Tuning a helical minibinder against acyl-CoA thioesterase

This site on acyl-CoA thioesterase poses a mixed chemical problem. Aromatic and aliphatic side chains lie beside acidic ones and stretches of exposed backbone, so a binder has to cover greasy surface while accommodating polar groups that would otherwise bond to water. Here a 64-residue minibinder is varied one mutation at a time, and each mutant is compared with the working design, the best sequence so far. All structures and binding outcomes are computational estimates, and none has been measured.

Target sequence: MNLEEKIQNSETHVFKVVFPKITNHHNTMFGGTVMEMMDEVAFMTATRFSRKRIVTVSSDKIDFKKPIPSGTLVELIGSIKHVGNTSVKVHVDIFTEKMYQEGRDLAVSGEFTLVSVDENGKPVSIK

Starting binder: SMLAKYRALFEKYAAMDDPEGRRAGEKALRELDELVASGKDSIKALHKLNRKYFVAFRRAARRR

Folding the sequences together gives this model.
Amino acid sequence: MNLEEKIQNSETHVFKVVFPKITNHHNTMFGGTVMEMMDEVAFMTATRFSRKRIVTVSSDKIDFKKPIPSGTLVELIGSIKHVGNTSVKVHVDIFTEKMYQEGRDLAVSGEFTLVSVDENGKPVSIK
Amino acid sequence: SMLAKYRALFEKYAAMDDPEGRRAGEKALRELDELVASGKDSIKALHKLNRKYFVAFRRAARRR
């Protein structure tokens, strides 16, 4: 499988419903939770690309464009943007979508750098 | 409030068995207290504080 095929096959789509917390339906998703979800998708994307042990080493260009309201559908999309020797850069978008209307909005975007490592945490070839 | 949610998040990591996650959580709490004491605890500042320690948090979480 060539590099471009590996990149395309690693693209990861995660769909979730943003359920209300205890208080009400108008609360928006906590930014800490948003970051955690994005990192998980980036991790899945990098793992599916490399089948190596993966660690996140940085995040960049995190842009909270719109809040994510409770009671919406979200789609997180992770895609490889760059392949280095021991690393990948994964772009993650979060789209929101209303339950009962068509259309979606880009709510959050960001970039994560992940490194392939051996059992001792030492960087290894990501290929 | 976002302040309360970020404090609870950092407290969670400061209570972890993982040394890297614990140290990062403790540092995040100290910096949170400094932001609050100086009146600089804007939403943007809270996001930035979380981003500063985020990698350590995620490495710790993945080690379980």

In the starting model, binder helix 1 gathers M2, K5, Y6 and L9 around F30, in a target loop. From binder helix 3, H47, R51 and V55 reach target M35 and the stretch from V57 to F64, while binder F54, R58 and R62 face the target helix carrying E36, D39 and E40.

The first mutant, K5R in helix 1, leaves predicted binding about the same. Arginine keeps the positive charge and rests against target F30 as lysine does. The working design keeps K5.

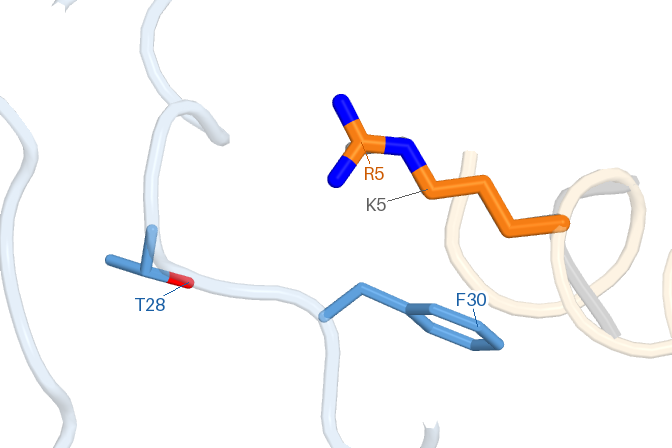
K5R beside target T28 and F30, with the old side chain gray, the new one orange and target residues blue. Dashes in these pictures mark polar contacts in a single prediction; the discussion ignores those that don't recur across predictions.

R51K, in helix 3, is neither favored nor disfavored by the calculation. Arginine lies against target M35 and I62, whereas the shorter lysine retains only M35. The exchange of one cation for another appears tolerated, and R51 stays.

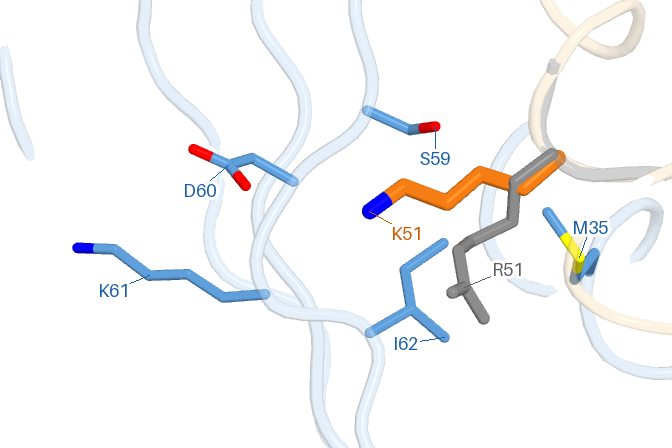
R51K with target M35 and S59 through I62.

R62W, near the end of helix 3, makes no appreciable difference to predicted binding. Arginine forms salt bridges with target D39 and E40, hydrogen bonds to T56 and the D39 backbone, and touches F43. Tryptophan keeps only the F43 contact. Either aromatic packing compensates, or these polar bonds contribute less than their appearance suggests. The mutation is not adopted.

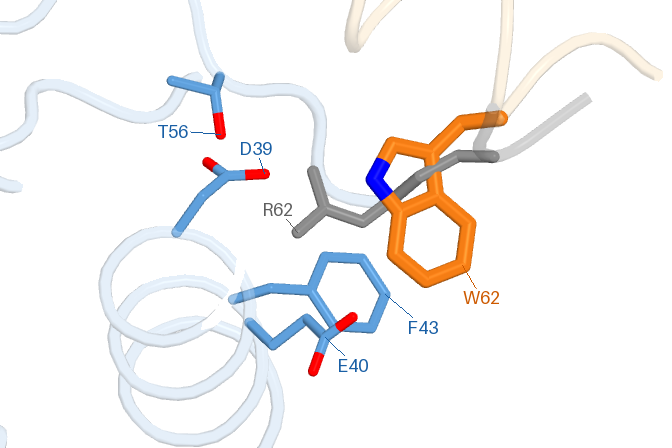
R62W with target D39, E40, F43 and T56.

R51Q is predicted to strengthen binding. Glutamine keeps the contact with target I62 and gives up M35. Elsewhere, binder R58 stops packing against target D39, and binder R62 loses its hydrogen bond to target T56. These losses do not explain the gain. Since lysine performs like arginine, the benefit may come from removing a charge next to nonpolar surface. Q51 enters the working design.

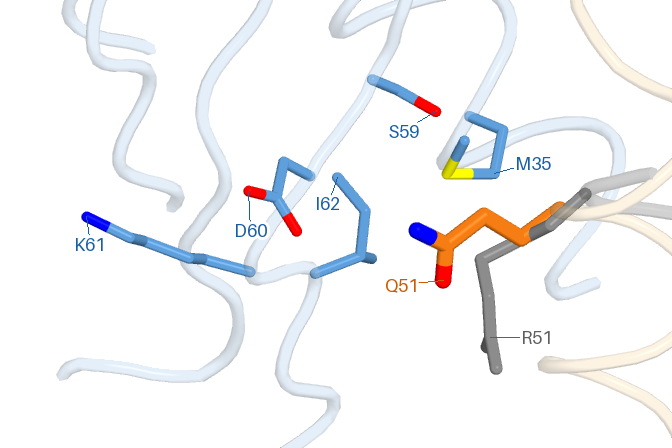
R51Q with target M35 and S59 through I62.

K5R, now alongside Q51, leaves the prediction essentially unchanged. In this model the lysine sits near the like charge of target K21. Arginine avoids that approach and still touches target F30, but with no evident benefit, so K5 remains.

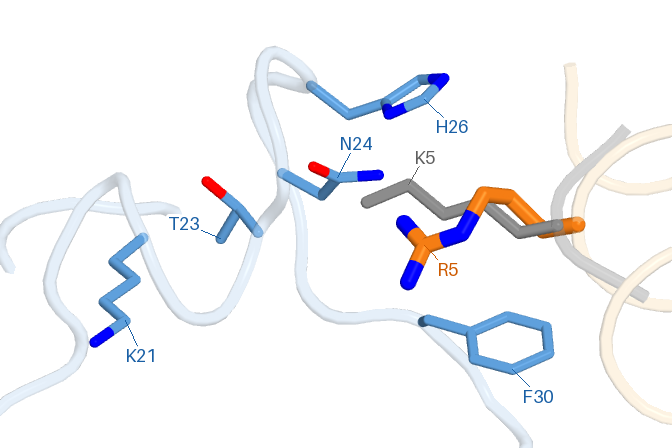
K5R with target K21, N24, H26 and F30.

K5M is disfavored by the calculation. Methionine removes the charge near target K21, keeps F30 and adds a contact with N24, so the contacts alone do not account for the result. Both lysine and arginine fare better, which suggests that this position suits a long, charged side chain. The working design is unchanged.

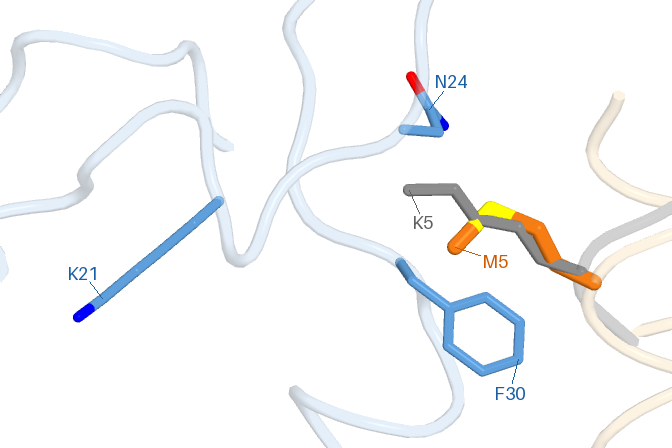
K5M with target K21, N24 and F30.

Y6L, in helix 1, is predicted to weaken binding greatly. Tyrosine lies against target F30 and G31 and hydrogen bonds to the backbone of G32. Glycines leave the backbone accessible, which plausibly suits a flat ring tipped with a hydroxyl. The leucine mutant cannot be placed reliably on the target, so its contacts are unknown. Y6 stays.

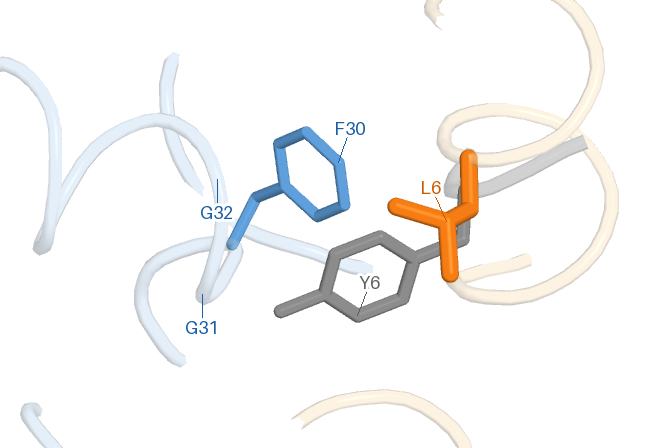
Y6L with target F30, G31 and G32.

The calculation disfavors L9A, a turn further along helix 1. Both leucine and alanine touch target F30, but a lone methyl group probably covers much less of the ring. A contact can persist while becoming less useful. The working design retains L9.

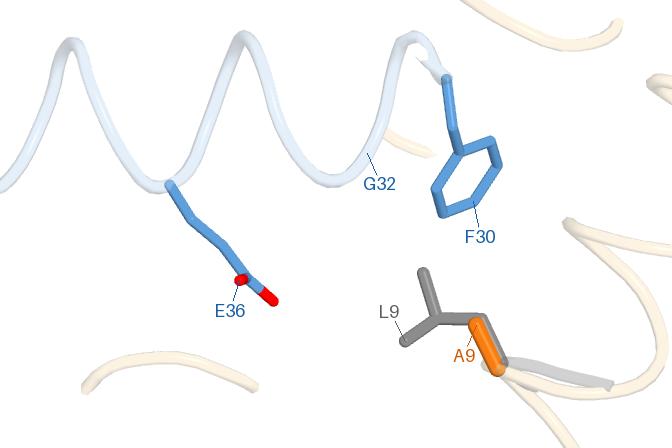
L9A with target F30, G32 and E36.

F54Y, in helix 3, is strongly disfavored by the calculation. Tyrosine keeps phenylalanine's contacts with target M35, E36 and D39 and adds a hydrogen bond to D39. However, binder R58 loses its packing against target E36, and binder R62 loses both its salt bridge to D39 and its contact with F43. The hydroxyl may compete for D39 and unsettle the arginines, costing more than its bond returns. F54 stays.

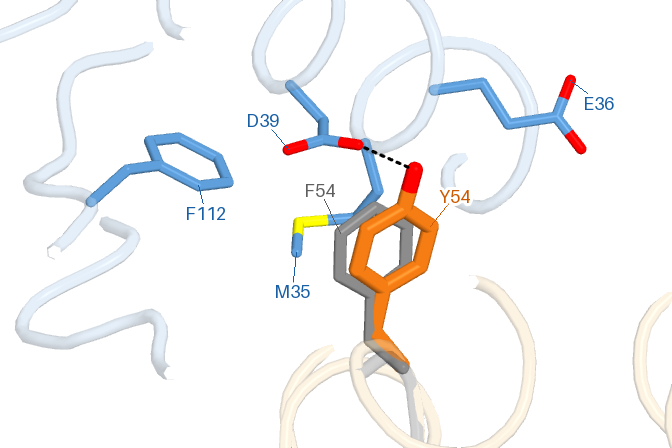
F54Y with target M35, E36, D39 and F112.

M2E, at the start of helix 1, is favored by the calculation. Glutamate touches target F30 as methionine does and adds a hydrogen bond to the G31 backbone, while binder Y6 gains packing against target G32. A carboxylate is a good partner for an exposed backbone NH, and this bond may help seat the helix. E2 is carried forward with Q51.

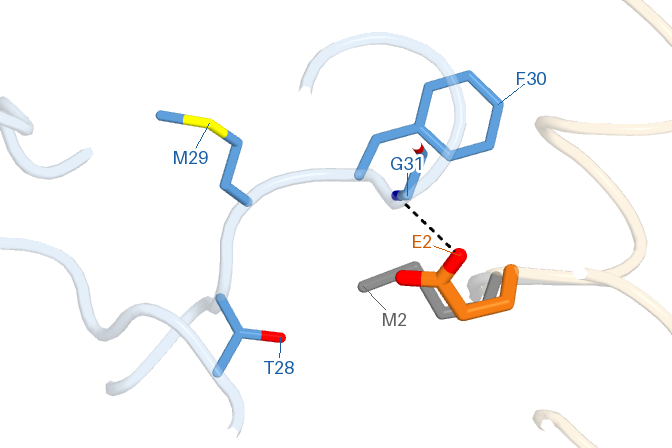
M2E with target T28, M29, F30 and G31.

For Y13D, in helix 1, the prediction is much weaker binding. The tyrosine only grazes target E36, and the mutant yields no dependable model of the complex, so the contacts say little about the cause. Aspartate may be repelled by E36, or the ring may support the binder's own fold. Y13 is retained.

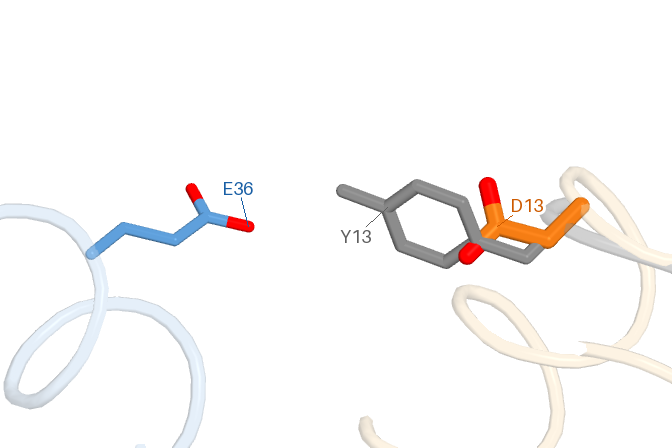
Y13D near target E36, with the mutant laid onto the working design's pose.

R58H, in helix 3, is predicted to weaken binding sharply. Arginine lies against target D39 and forms salt bridges with D39 and E40, whereas histidine offers only a hydrogen bond to D39. Binder V55 also loses contact with target T56, and binder R62 with target F43. Shorter and mostly uncharged, histidine seems unable to serve both acids. The working design keeps R58.

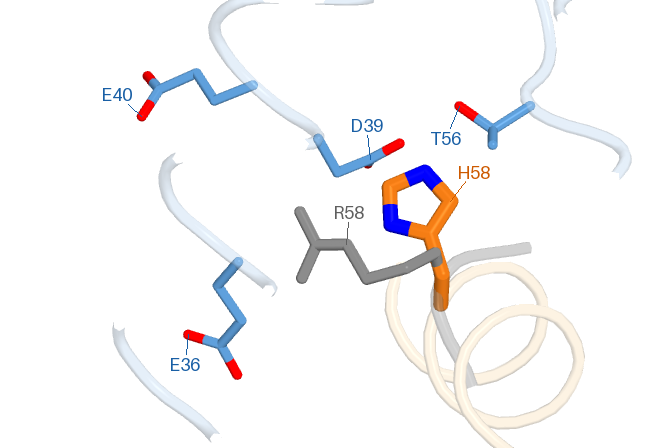
R58H with target E36, D39, E40 and T56.

F54H is disfavored by the calculation. Histidine still touches target M35 but trades E36 and D39 for S59 and F112. Taken with the tyrosine result, this suggests that the position prefers a wholly nonpolar ring lying along the target helix, despite the acids nearby. F54 remains.

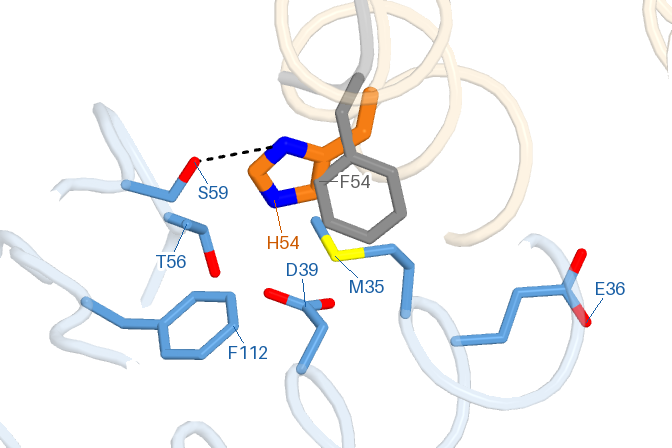
F54H with target M35, E36, D39, S59 and F112.

The calculation heavily disfavors R58Y. No trustworthy bound arrangement emerges, but a neutral tyrosine cannot replace arginine's salt bridges to target D39 and E40. As with histidine, the likely problem is the loss of a positive charge on a long, flexible arm. R58 stays.

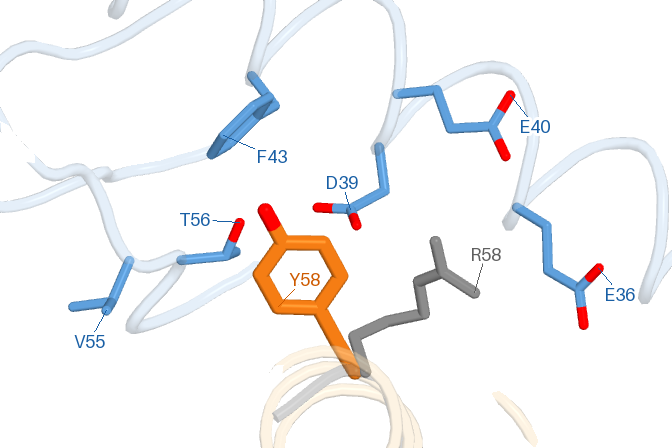
R58Y laid onto the working design's pose, with target E36, D39, E40 and F43.

Y6L, this time with E2 present, is again predicted to weaken binding greatly. Here the mutant can be modelled. Leucine keeps target F30 but loses the packing against G31 and G32 and the backbone hydrogen bond, and binder V55 loses contact with target T56. Hydrophobic contact with F30 alone appears insufficient, and the tyrosine is kept.

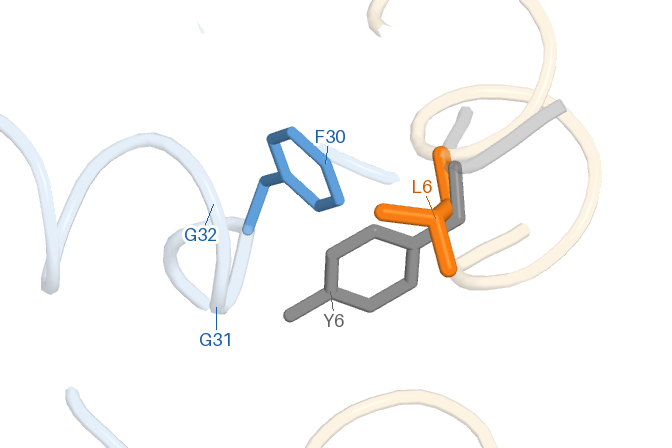
Y6L with target F30, G31 and G32.

N50D, in helix 3, is about neutral in the calculation. Asparagine only brushes target G32 and M35, and aspartate does the same while also skimming G31. Binder E2 stops packing against target F30, and binder Y6 against G32, with no clear net cost. The working design keeps N50.

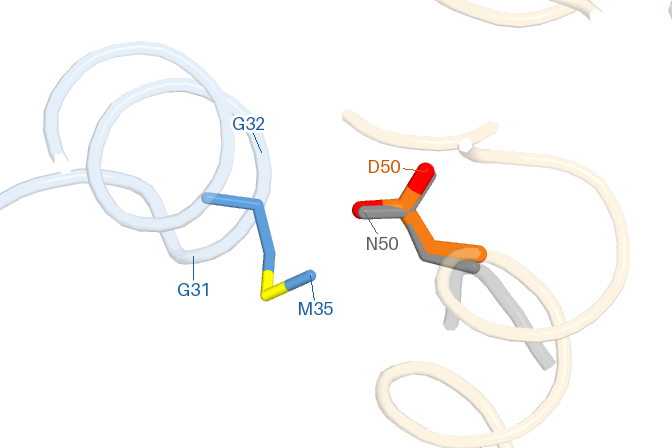
N50D with target G31, G32 and M35.

K5R, in the design carrying E2 and Q51, is predicted to strengthen binding. Arginine keeps the contact with target F30 and now hydrogen bonds to the backbone of T28, although binder V55 loses contact with target T56. That bond is absent from both earlier K5R mutants. E2 may position the helix so that arginine can reach the backbone carbonyl, an example of how a mutation's value can depend on its neighbors. R5 joins the working design.

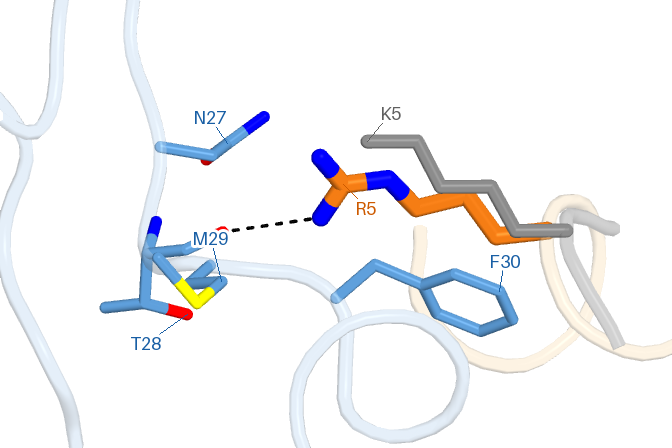
K5R with target N27, T28, M29 and F30.

L9Y is favored by the calculation. Leucine touches only target F30, while tyrosine also reaches E36 and hydrogen bonds to it. Binder N50, V55 and R58 gain packing against target M35, T56 and D39, respectively, while binder E2 and Y6 lose theirs against F30 and G32. Together with the alanine result, this suggests that position 9 rewards size and reach. Y9 is carried forward.

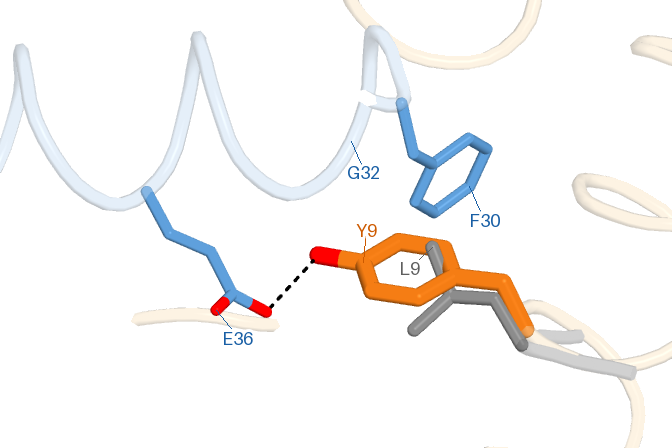
L9Y with target F30, G32 and E36.

The best design overall combines M2E, K5R, L9Y and R51Q. It is predicted to bind far more strongly than the starting binder, and its interface is modelled with confidence.

Final binder: SELARYRAYFEKYAAMDDPEGRRAGEKALRELDELVASGKDSIKALHKLNQKYFVAFRRAARRR

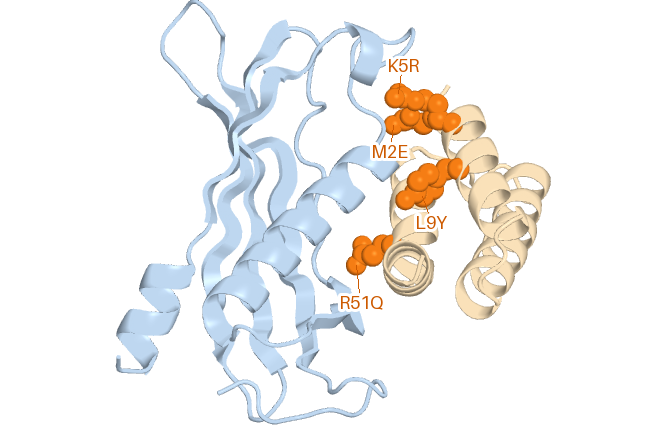
The whole final complex, with the target pale blue, the binder pale orange and side chains that differ from the start as orange spheres.

On binder helix 1, the predictions favor side chains that surround target F30 and also reach a polar partner. Arginine at position 5 bonds to the target's T28 backbone, tyrosine at 6 to its G32 backbone, and tyrosine at 9 to its E36. Glutamate is preferred to methionine at position 2, and the advantage of R5 appears only once it is present, although E2 is not a main contact in the final model.

On binder helix 3, they favor phenylalanine at 54 against target M35, E36 and D39, arginine at 58 bridging target D39 and E40, and neutral glutamine at 51 beside target I62. Binder H47 and V55 add packing against target F64 and T56 through S58, respectively, but their alternatives are untested. Position 50 tolerates aspartate, and position 62 tolerates tryptophan.

The predictions argue against methionine at binder position 5, leucine at 6, alanine at 9, aspartate at 13, a positive charge at 51, a polar ring at 54, and histidine or tyrosine at 58. Across this site, they tend to favor a new hydrogen bond when the main packing and the salt bridges around it survive.